Antibody substitutions against a DUF433 domain

The starting design is an antibody Fv modelled against a DUF433 domain-containing protein from Hyphomicrobiales.

Target sequence: MGVDDVLSQDAAIMSGAVVFRGTRVPVSALFAYLGAGDSLDEFLLDFPTVEREQAETAIRLAGEDLERLVDKRAA

Starting design: VH: QVQLQQSGAELARPGASVKLSCKASGYTSKAYDINWVKQRTGQGLEWIGEIYPYLGIIYYNEKFKGKATLTADKSSSTAYMQLSSLTSEDSAVYFCTRGSSLEANSPLVEEYWGQGTLVTVSA VL: QAVVTQESALTTSPGETVTLTCRSSTGAVTTSNGANWVQEKPDHLFTGLIGGTSNRLPGVPARFSGSLIGDKAALTITGAQTEDEAIYFCALLYGNEWVFGGGTKLTVL

Predicted complex (target, then binder):
């Protein structure tokens, strides 16, 4: 499941924020929860339009992207 | 049982600023937003903007950028709206409402309404 | 900015079915506009009725329903009652901005 399967960006939705596909929930809301020490389960309860698989995939992709940022500097 | 308790009426001079408050109680989802709505006599309703206190997200109606400033204190569950550079056009009743407009199929400006705060701007 | 248009006034009688409409200046109203319906009674008493086009809010009588009819959002009151005499506003979402209609004064005689 790639980024285009879980995230979308459309100027007509939340002023072009990056959201979970099929929802109005910004991906930044997930990371606001996790960064505050809240669980993924708590996030999913509060944002029921987001599927668990979407959130888990976003977390994985974010971690991979952070690693790529470090690798990019090394090149 | 969600309740939105708004601050009392304001009487102000042109050019001044006022700060209105809206305290939420009773229901405490972290995902909540607070919307602000203006009602002038005979003019209907205008959406001013929304704030998501827990997420740190604020959106404004373009018409009210520079006029209204939304802030919140999430520890007290209180949202604030400051109106600056007041003119007679700012005389209105201002409402806060609570919903969860991040739900894809359930935009929620409307679910819980505060009692309104009257702002009167007069020379 | 988009303009949202409602009937200025409608008259009905107890027991009749009445439909209020909500038109967008930008085209057909869709579920993406998330139509909301709000009732205002005297002394600025606002009560939310419908959110997300058709979702009746908790505590709202079953006679209130929301839908899309043609190019418009609609609020239907099936079997209107005298206490339904009020001003009804719709609001439509455009991106992250809500735009209210001018309100419909419903008279029940």
């Amino acid at each position: 499941m790639g980024v285009d399967d879980v995230l979308s960006q459309d100027a007509a939705i939340m002023s072009g924020a990056v959201v979970f596909r099929g929802t109005r929930v910004p991906v930044s809301a997930l990371f606001a929860y996790l960064g505050a020490g809240d669980s993924l389960d708590e996030f999913l309860l509060d944002f029921p339009t987001v599927e668990r698989e979407q959130a888990e995939t976003a977390i994985r992709l974010a971690g991979e992207d952070l690693e790529r940022l470090v690798d990019k500097r090394a090149a | 049982q969600v309740q939105l308790q708004q601050s009392g009426a304001e009487l102000a001079r042109p050019g001044a600023s006022v700060k209105l408050s809206c305290k939420a109680s009773g229901y405490t989802s972290k995902a909540y937003d607070i919307n602000w709505v203006k009602q002038r006599t005979g003019q209907g309703l205008e959406w001013i903007g929304e704030i998501y206190p827990y997420l740190g997200i604020i959106y404004y109606n373009e018409k009210f950028k520079g006029k209204a400033t939304l802030t919140a204190d999430k520890s007290s569950s209180t949202a604030y709206m400051q109106l600056s550079s007041l003119t007679s056009e700012d005389s209105a009743v201002y409402f806060c409402t609570r919903g969860s407009s991040l739900e894809a199929n359930s935009p929620l400006v409307e679910e819980y309404w505060g009692q309104g705060t009257l702002v009167t701007v007069s020379a | 900015q988009a303009v949202v248009t409602q009937e200025s006034a409608l008259t009905t009688s107890p027991g009749e079915t009445v439909t209020l409409t909500c038109r967008s200046s930008t085209g057909a109203v869709t579920t993406s506009n998330g139509a909301n319906w709000v009732q205002e009674k005297p002394d600025h008493l606002f009560t939310g009725l419908i959110g997300g086009t058709s979702n009746r809010l908790p505590g709202v009588p079953a006679r209130f329903s929301g839908s899309l009819i043609g190019d418009k959002a609609a609020l239907t009151i099936t079997g209107a009652q005298t206490e339904d005499e009020a001003i009804y506003f719709c609001a439509l979402l455009y991106g992250n901005e809500w735009v209210f209609g001018g309100g419909t004064k419903l008279t029940v005689l």

Numbering runs sequentially along each chain. Nothing is measured in a lab: a prediction model supplies every structure and judges each effect.

Heavy-chain K30 forms salt bridges with target D38 and E42, while heavy-chain Y54 and L55 rest against the helix carrying target Y33. CDR-H3 reaches the target loops around M14, R24 and F47, and CDR-L3 meets target M14, S15 and R24. This design is the initial parent sequence, the best so far, from which each round is made and against which it is compared.

Round 1 makes heavy-chain L102M in CDR-H3, and computed binding goes up. Leucine lies against target M14, P26 and F47, whereas methionine here keeps only P26. Heavy-chain S101 picks up M14, and heavy-chain A104 leaves target T23. A flexible, unbranched side chain may fit this nonpolar patch more easily, though the contacts alone do not explain the gain. M102 joins the parent sequence.

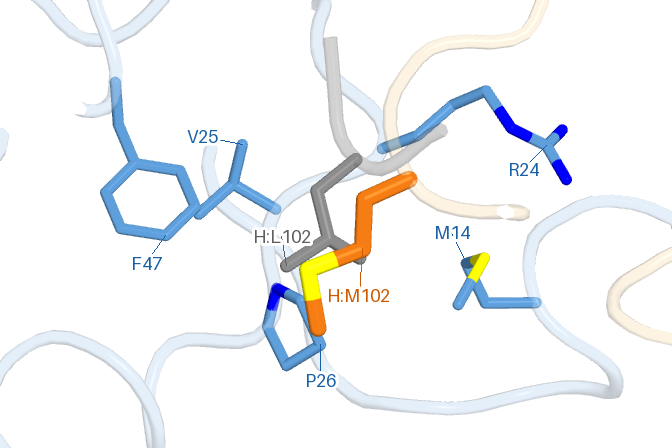
Heavy-chain L102M near target M14, R24, P26 and F47, with the old side chain gray, the new one orange and target residues blue. Throughout, dashed lines are the polar contacts of just the one model drawn; the text follows the consensus of the predictions, so the two can differ.

Heavy-chain I57E, in round 2, leaves the prediction about level. This CDR-H2 isoleucine only grazes target S28 and A29, and glutamate makes a hydrogen bond to S28. The bond may merely repay the cost of taking a charged group partly out of water. The parent sequence is unchanged.

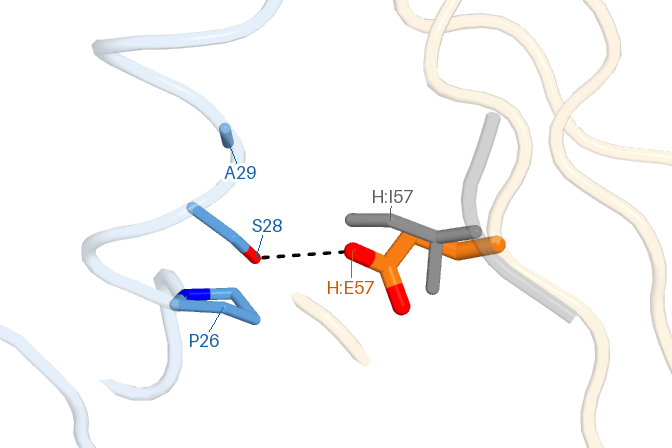
Heavy-chain I57E beside target P26, S28 and A29.

Round 3 combines heavy-chain Y54K + light-chain N96Y and ranks lower. In CDR-H2, lysine keeps the tyrosine's contact with target Y33 but trades its packing and hydrogen bond at D38 for salt bridges to E42 and D46. Heavy-chain K30 loses both of its own salt bridges, perhaps because two lysines compete for one acidic patch. In CDR-L3, the new tyrosine still touches target M14 and bonds to S15, now through backbone. Neither substitution can be blamed alone, and neither is kept.

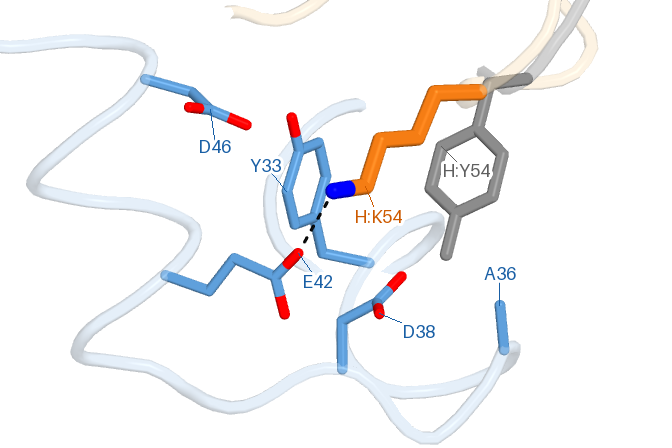
Heavy-chain Y54K among target Y33, D38, E42 and D46.

With light-chain W98L in round 4, computed binding holds steady. Neither side chain at this CDR-L3 position makes lasting contact with the target, which probably explains the tolerance. Heavy-chain M102 reaches target F47 without evident benefit, and W98 stays.

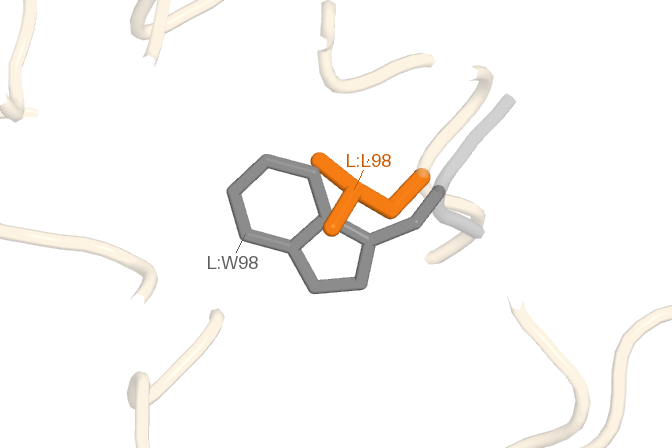
Light-chain W98L, with no target residue near enough to draw.

Round 5, light-chain G34F + Y94A, outperforms the parent sequence in silico. In CDR-L1, phenylalanine lies against target R24, which glycine does not reach. Position 94 in CDR-L3 stays clear of the target before and after, and heavy-chain M102 again picks up F47. An aromatic ring suits arginine's flat, charged end, making F34 a plausible cause, but the pair is not separated. Both are carried forward.

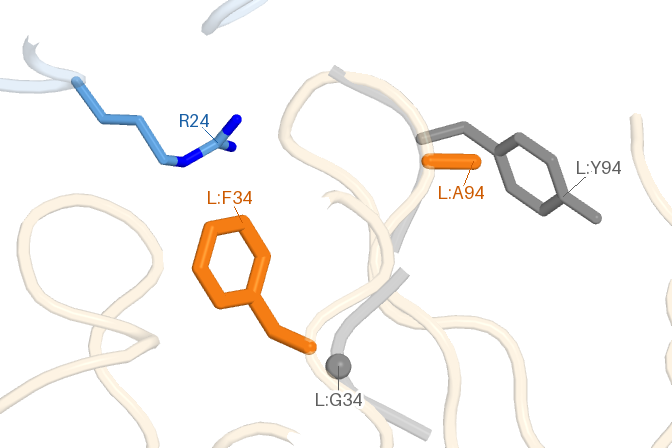
Light-chain G34F + Y94A, with target R24.

Round 6 returns to heavy-chain I57E, which now comes out ahead in the prediction. Glutamate again replaces a glancing contact with a hydrogen bond to target S28. This time heavy-chain E103 also settles against target P48 and T49, while light-chain N96 loses its packing on M14. Since the same bond brings no gain in round 2, the benefit seems to depend on the altered light chain and on how the whole interface sits. E57 enters the parent sequence.

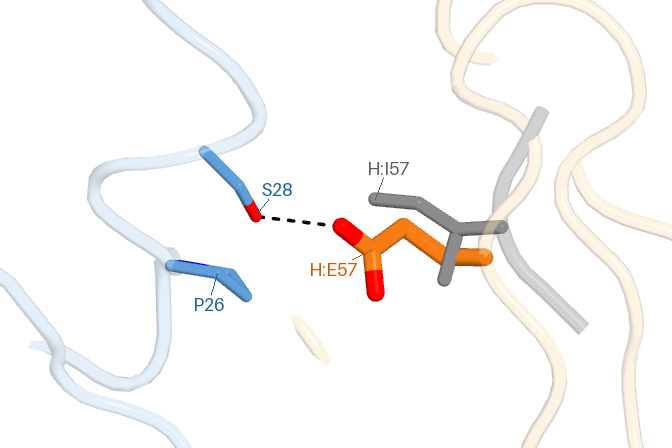
Heavy-chain I57E next to target P26 and S28.

Light-chain L93D, in round 7, is strongly disfavored by the calculation. The CDR-L3 leucine lies against target R24, and aspartate forms a salt bridge with it instead. Elsewhere, heavy-chain A31 loses its backbone hydrogen bond to target Y33, and heavy-chain E103 leaves F47 and P48. Nonpolar support for the arginine apparently steadies the interface in a way that an opposite charge does not. L93 stays.

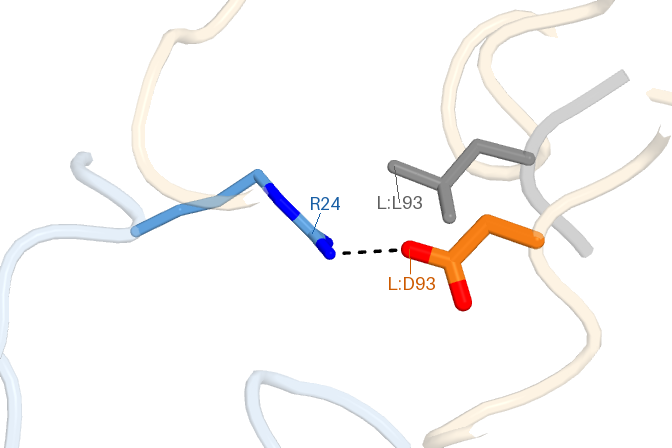
Light-chain L93D beside target R24.

Round 8 makes heavy-chain S100N + N105S, and computed binding goes down. Neither original CDR-H3 residue holds the target. The new N100 just brushes target D46 and F47, and S105 makes no lasting contact. Heavy-chain Y59 gains target S15, but the bond from heavy-chain A31 to target Y33 disappears. The larger residue at 100 may nudge the loop, although the pair leaves that uncertain. Both are dropped.

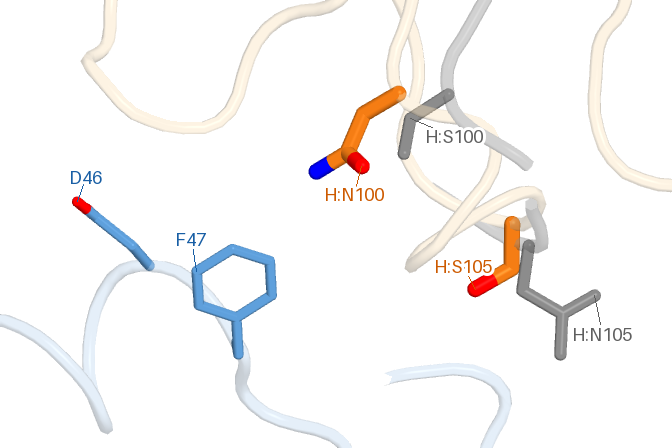
Heavy-chain S100N + N105S, with target D46 and F47.

In round 9, heavy-chain Y54L + light-chain G95V falls far behind in the prediction. Leucine keeps target Y33 but, lacking the ring and hydroxyl, gives up both packing and hydrogen bonding at D38. In CDR-L3, glycine only skims target A12 and R24; valine presses on A12, and light-chain N96 loses its contact there. Either the missing D38 bond or a crowded loop could be responsible. The parent sequence stands.

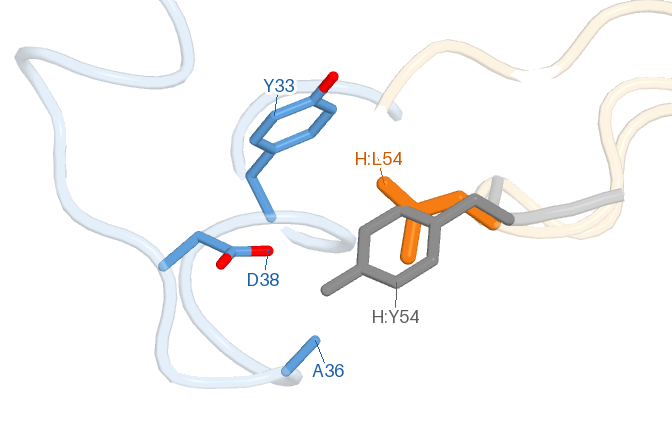
Heavy-chain Y54L near target Y33, A36 and D38.

Heavy-chain A104P ranks about even in round 10. Alanine at this CDR-H3 position has no lasting target contact, while proline touches R24. Heavy-chain S101 and E103 also gain target M14 and V25, respectively. Extra contacts need not improve a prediction, and A104 remains.

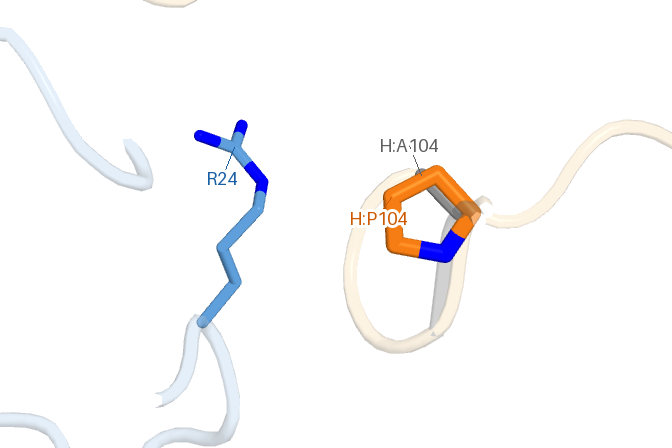
Heavy-chain A104P beside target R24.

Round 11 tries heavy-chain S101G, and computed binding goes down sharply. Serine takes part in a backbone hydrogen bond with target R24, but glycine has no stable contact, and the bond between heavy-chain A31 and target Y33 goes too. Glycine allows more backbone conformations, so it may loosen the CDR-H3 shape these bonds rely on. S101 is retained.

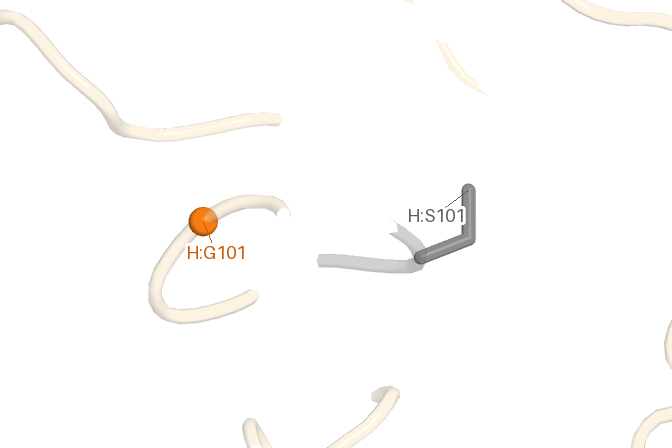
Heavy-chain S101G, with the old binder laid onto the new pose and no target residue near enough to draw.

Light-chain L93G, in round 12, underperforms by a wide margin in silico. Removing the side chain removes its contact with target R24. Light-chain N96 gains a hydrogen bond to target S15, but heavy-chain E103 lets go of F47, P48 and T49. Aspartate and glycine thus both weaken the same heavy-chain contacts, suggesting that leucine's nonpolar bulk helps position the whole Fv. L93 again stays.

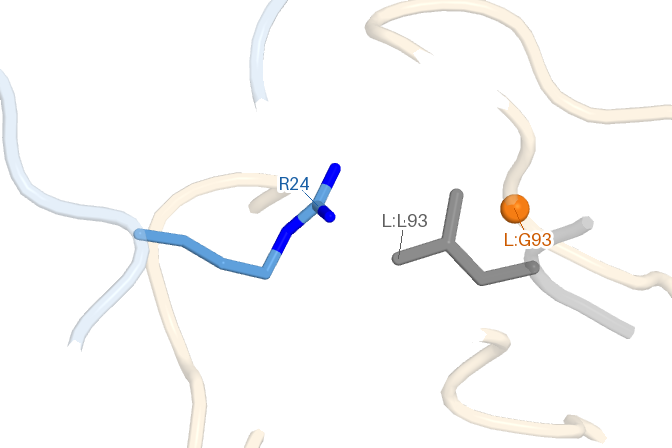
Light-chain L93G, with target R24.

Round 13 pairs heavy-chain N105S + light-chain N33H, and the calculation shows no real preference. Serine comes just within reach of target T49, and CDR-L1 position 33 stays off the target either way. Neither is adopted. The tolerance of N105S here points toward S100N as the cause in round 8, though it does not prove it.

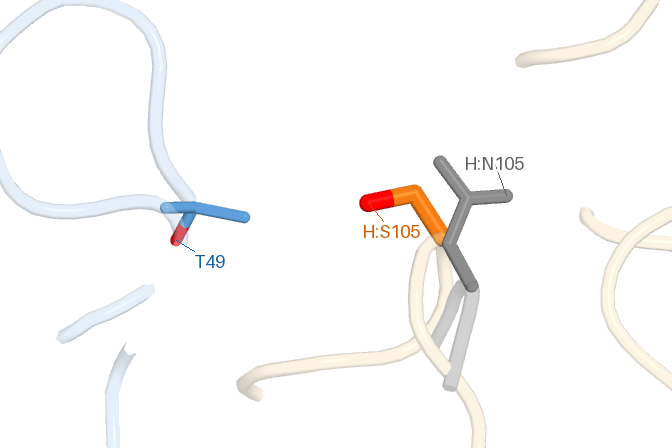
Heavy-chain N105S near target T49.

Round 14, light-chain N96I, ranks lower. By this stage the asparagine hydrogen-bonds to the backbone of target A11, I13, M14 and S15 and lies against A12 and S15. Isoleucine only touches M14. A small amide can both donate and accept bonds along an exposed loop, and losing that ability probably outweighs the contacts gained by heavy-chain K30 and light-chain G95. N96 is kept.

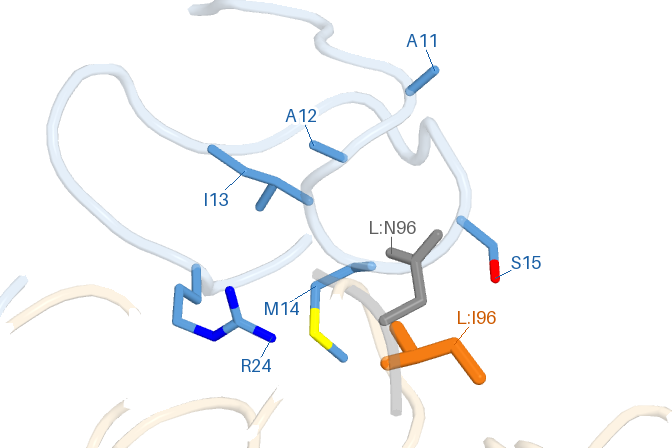
Light-chain N96I by the target loop from A11 to S15, with R24.

Round 15 makes the reversion heavy-chain M102L, which is heavily disfavored by the calculation. Methionine now spans target M14, P26 and F47, whereas leucine holds none of them. Heavy-chain A31 loses its bond to target Y33, and heavy-chain E103 loses F47 and P48. Leucine does reach all three residues in the starting design, so its branched shape may fit poorly in the interface as it has since settled. M102 stays.

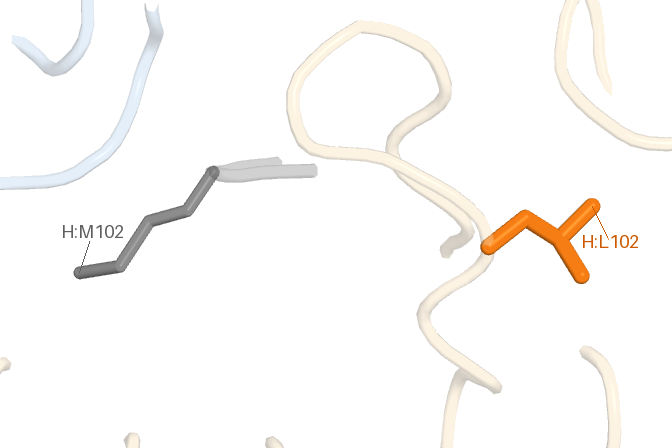
Heavy-chain M102L, with the old binder laid onto the new pose and no target residue near enough to draw.

The best design is the one from round 6, carrying heavy-chain I57E + L102M and light-chain G34F + Y94A. It ranks far higher than the start, and its interface is predicted with confidence.

Final design: VH: QVQLQQSGAELARPGASVKLSCKASGYTSKAYDINWVKQRTGQGLEWIGEIYPYLGEIYYNEKFKGKATLTADKSSSTAYMQLSSLTSEDSAVYFCTRGSSMEANSPLVEEYWGQGTLVTVSA VL: QAVVTQESALTTSPGETVTLTCRSSTGAVTTSNFANWVQEKPDHLFTGLIGGTSNRLPGVPARFSGSLIGDKAALTITGAQTEDEAIYFCALLAGNEWVFGGGTKLTVL

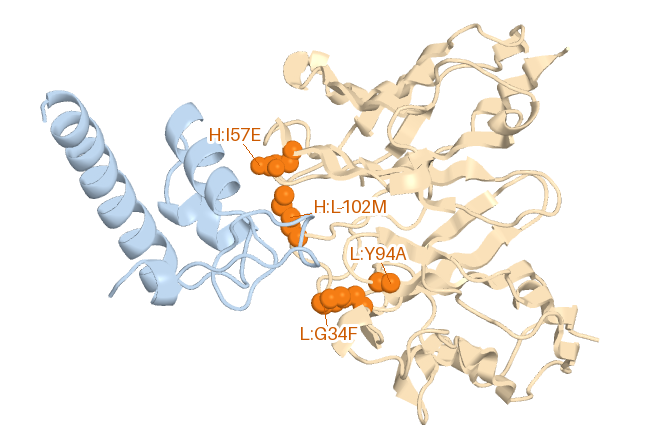
The final complex, with the target pale blue, the binder pale orange and side chains that differ from the start as orange spheres.

The predictions favor a flexible nonpolar side chain, methionine, at heavy-chain 102 against target M14, P26 and F47. Around target R24 they favor leucine at light-chain 93 and serine at heavy-chain 101, with light-chain F34 alongside, tested only together with A94. The backbone of the target loop from A11 to S15 suits a small amide at light-chain 96. Glutamate at heavy-chain 57 bonds to target S28 but helps only with the altered light chain.

The favored design also keeps heavy-chain K30 at target D38 and E42 and heavy-chain E103 along target F47 to T49, neither substituted directly. It keeps heavy-chain Y54 at target Y33 and D38, whose replacements fare worse but are tested only in pairs. The predictions argue against aspartate or glycine at light-chain 93, glycine at heavy-chain 101, leucine at heavy-chain 102 and isoleucine at light-chain 96. They give little reason to trade an established packing contact for a new salt bridge.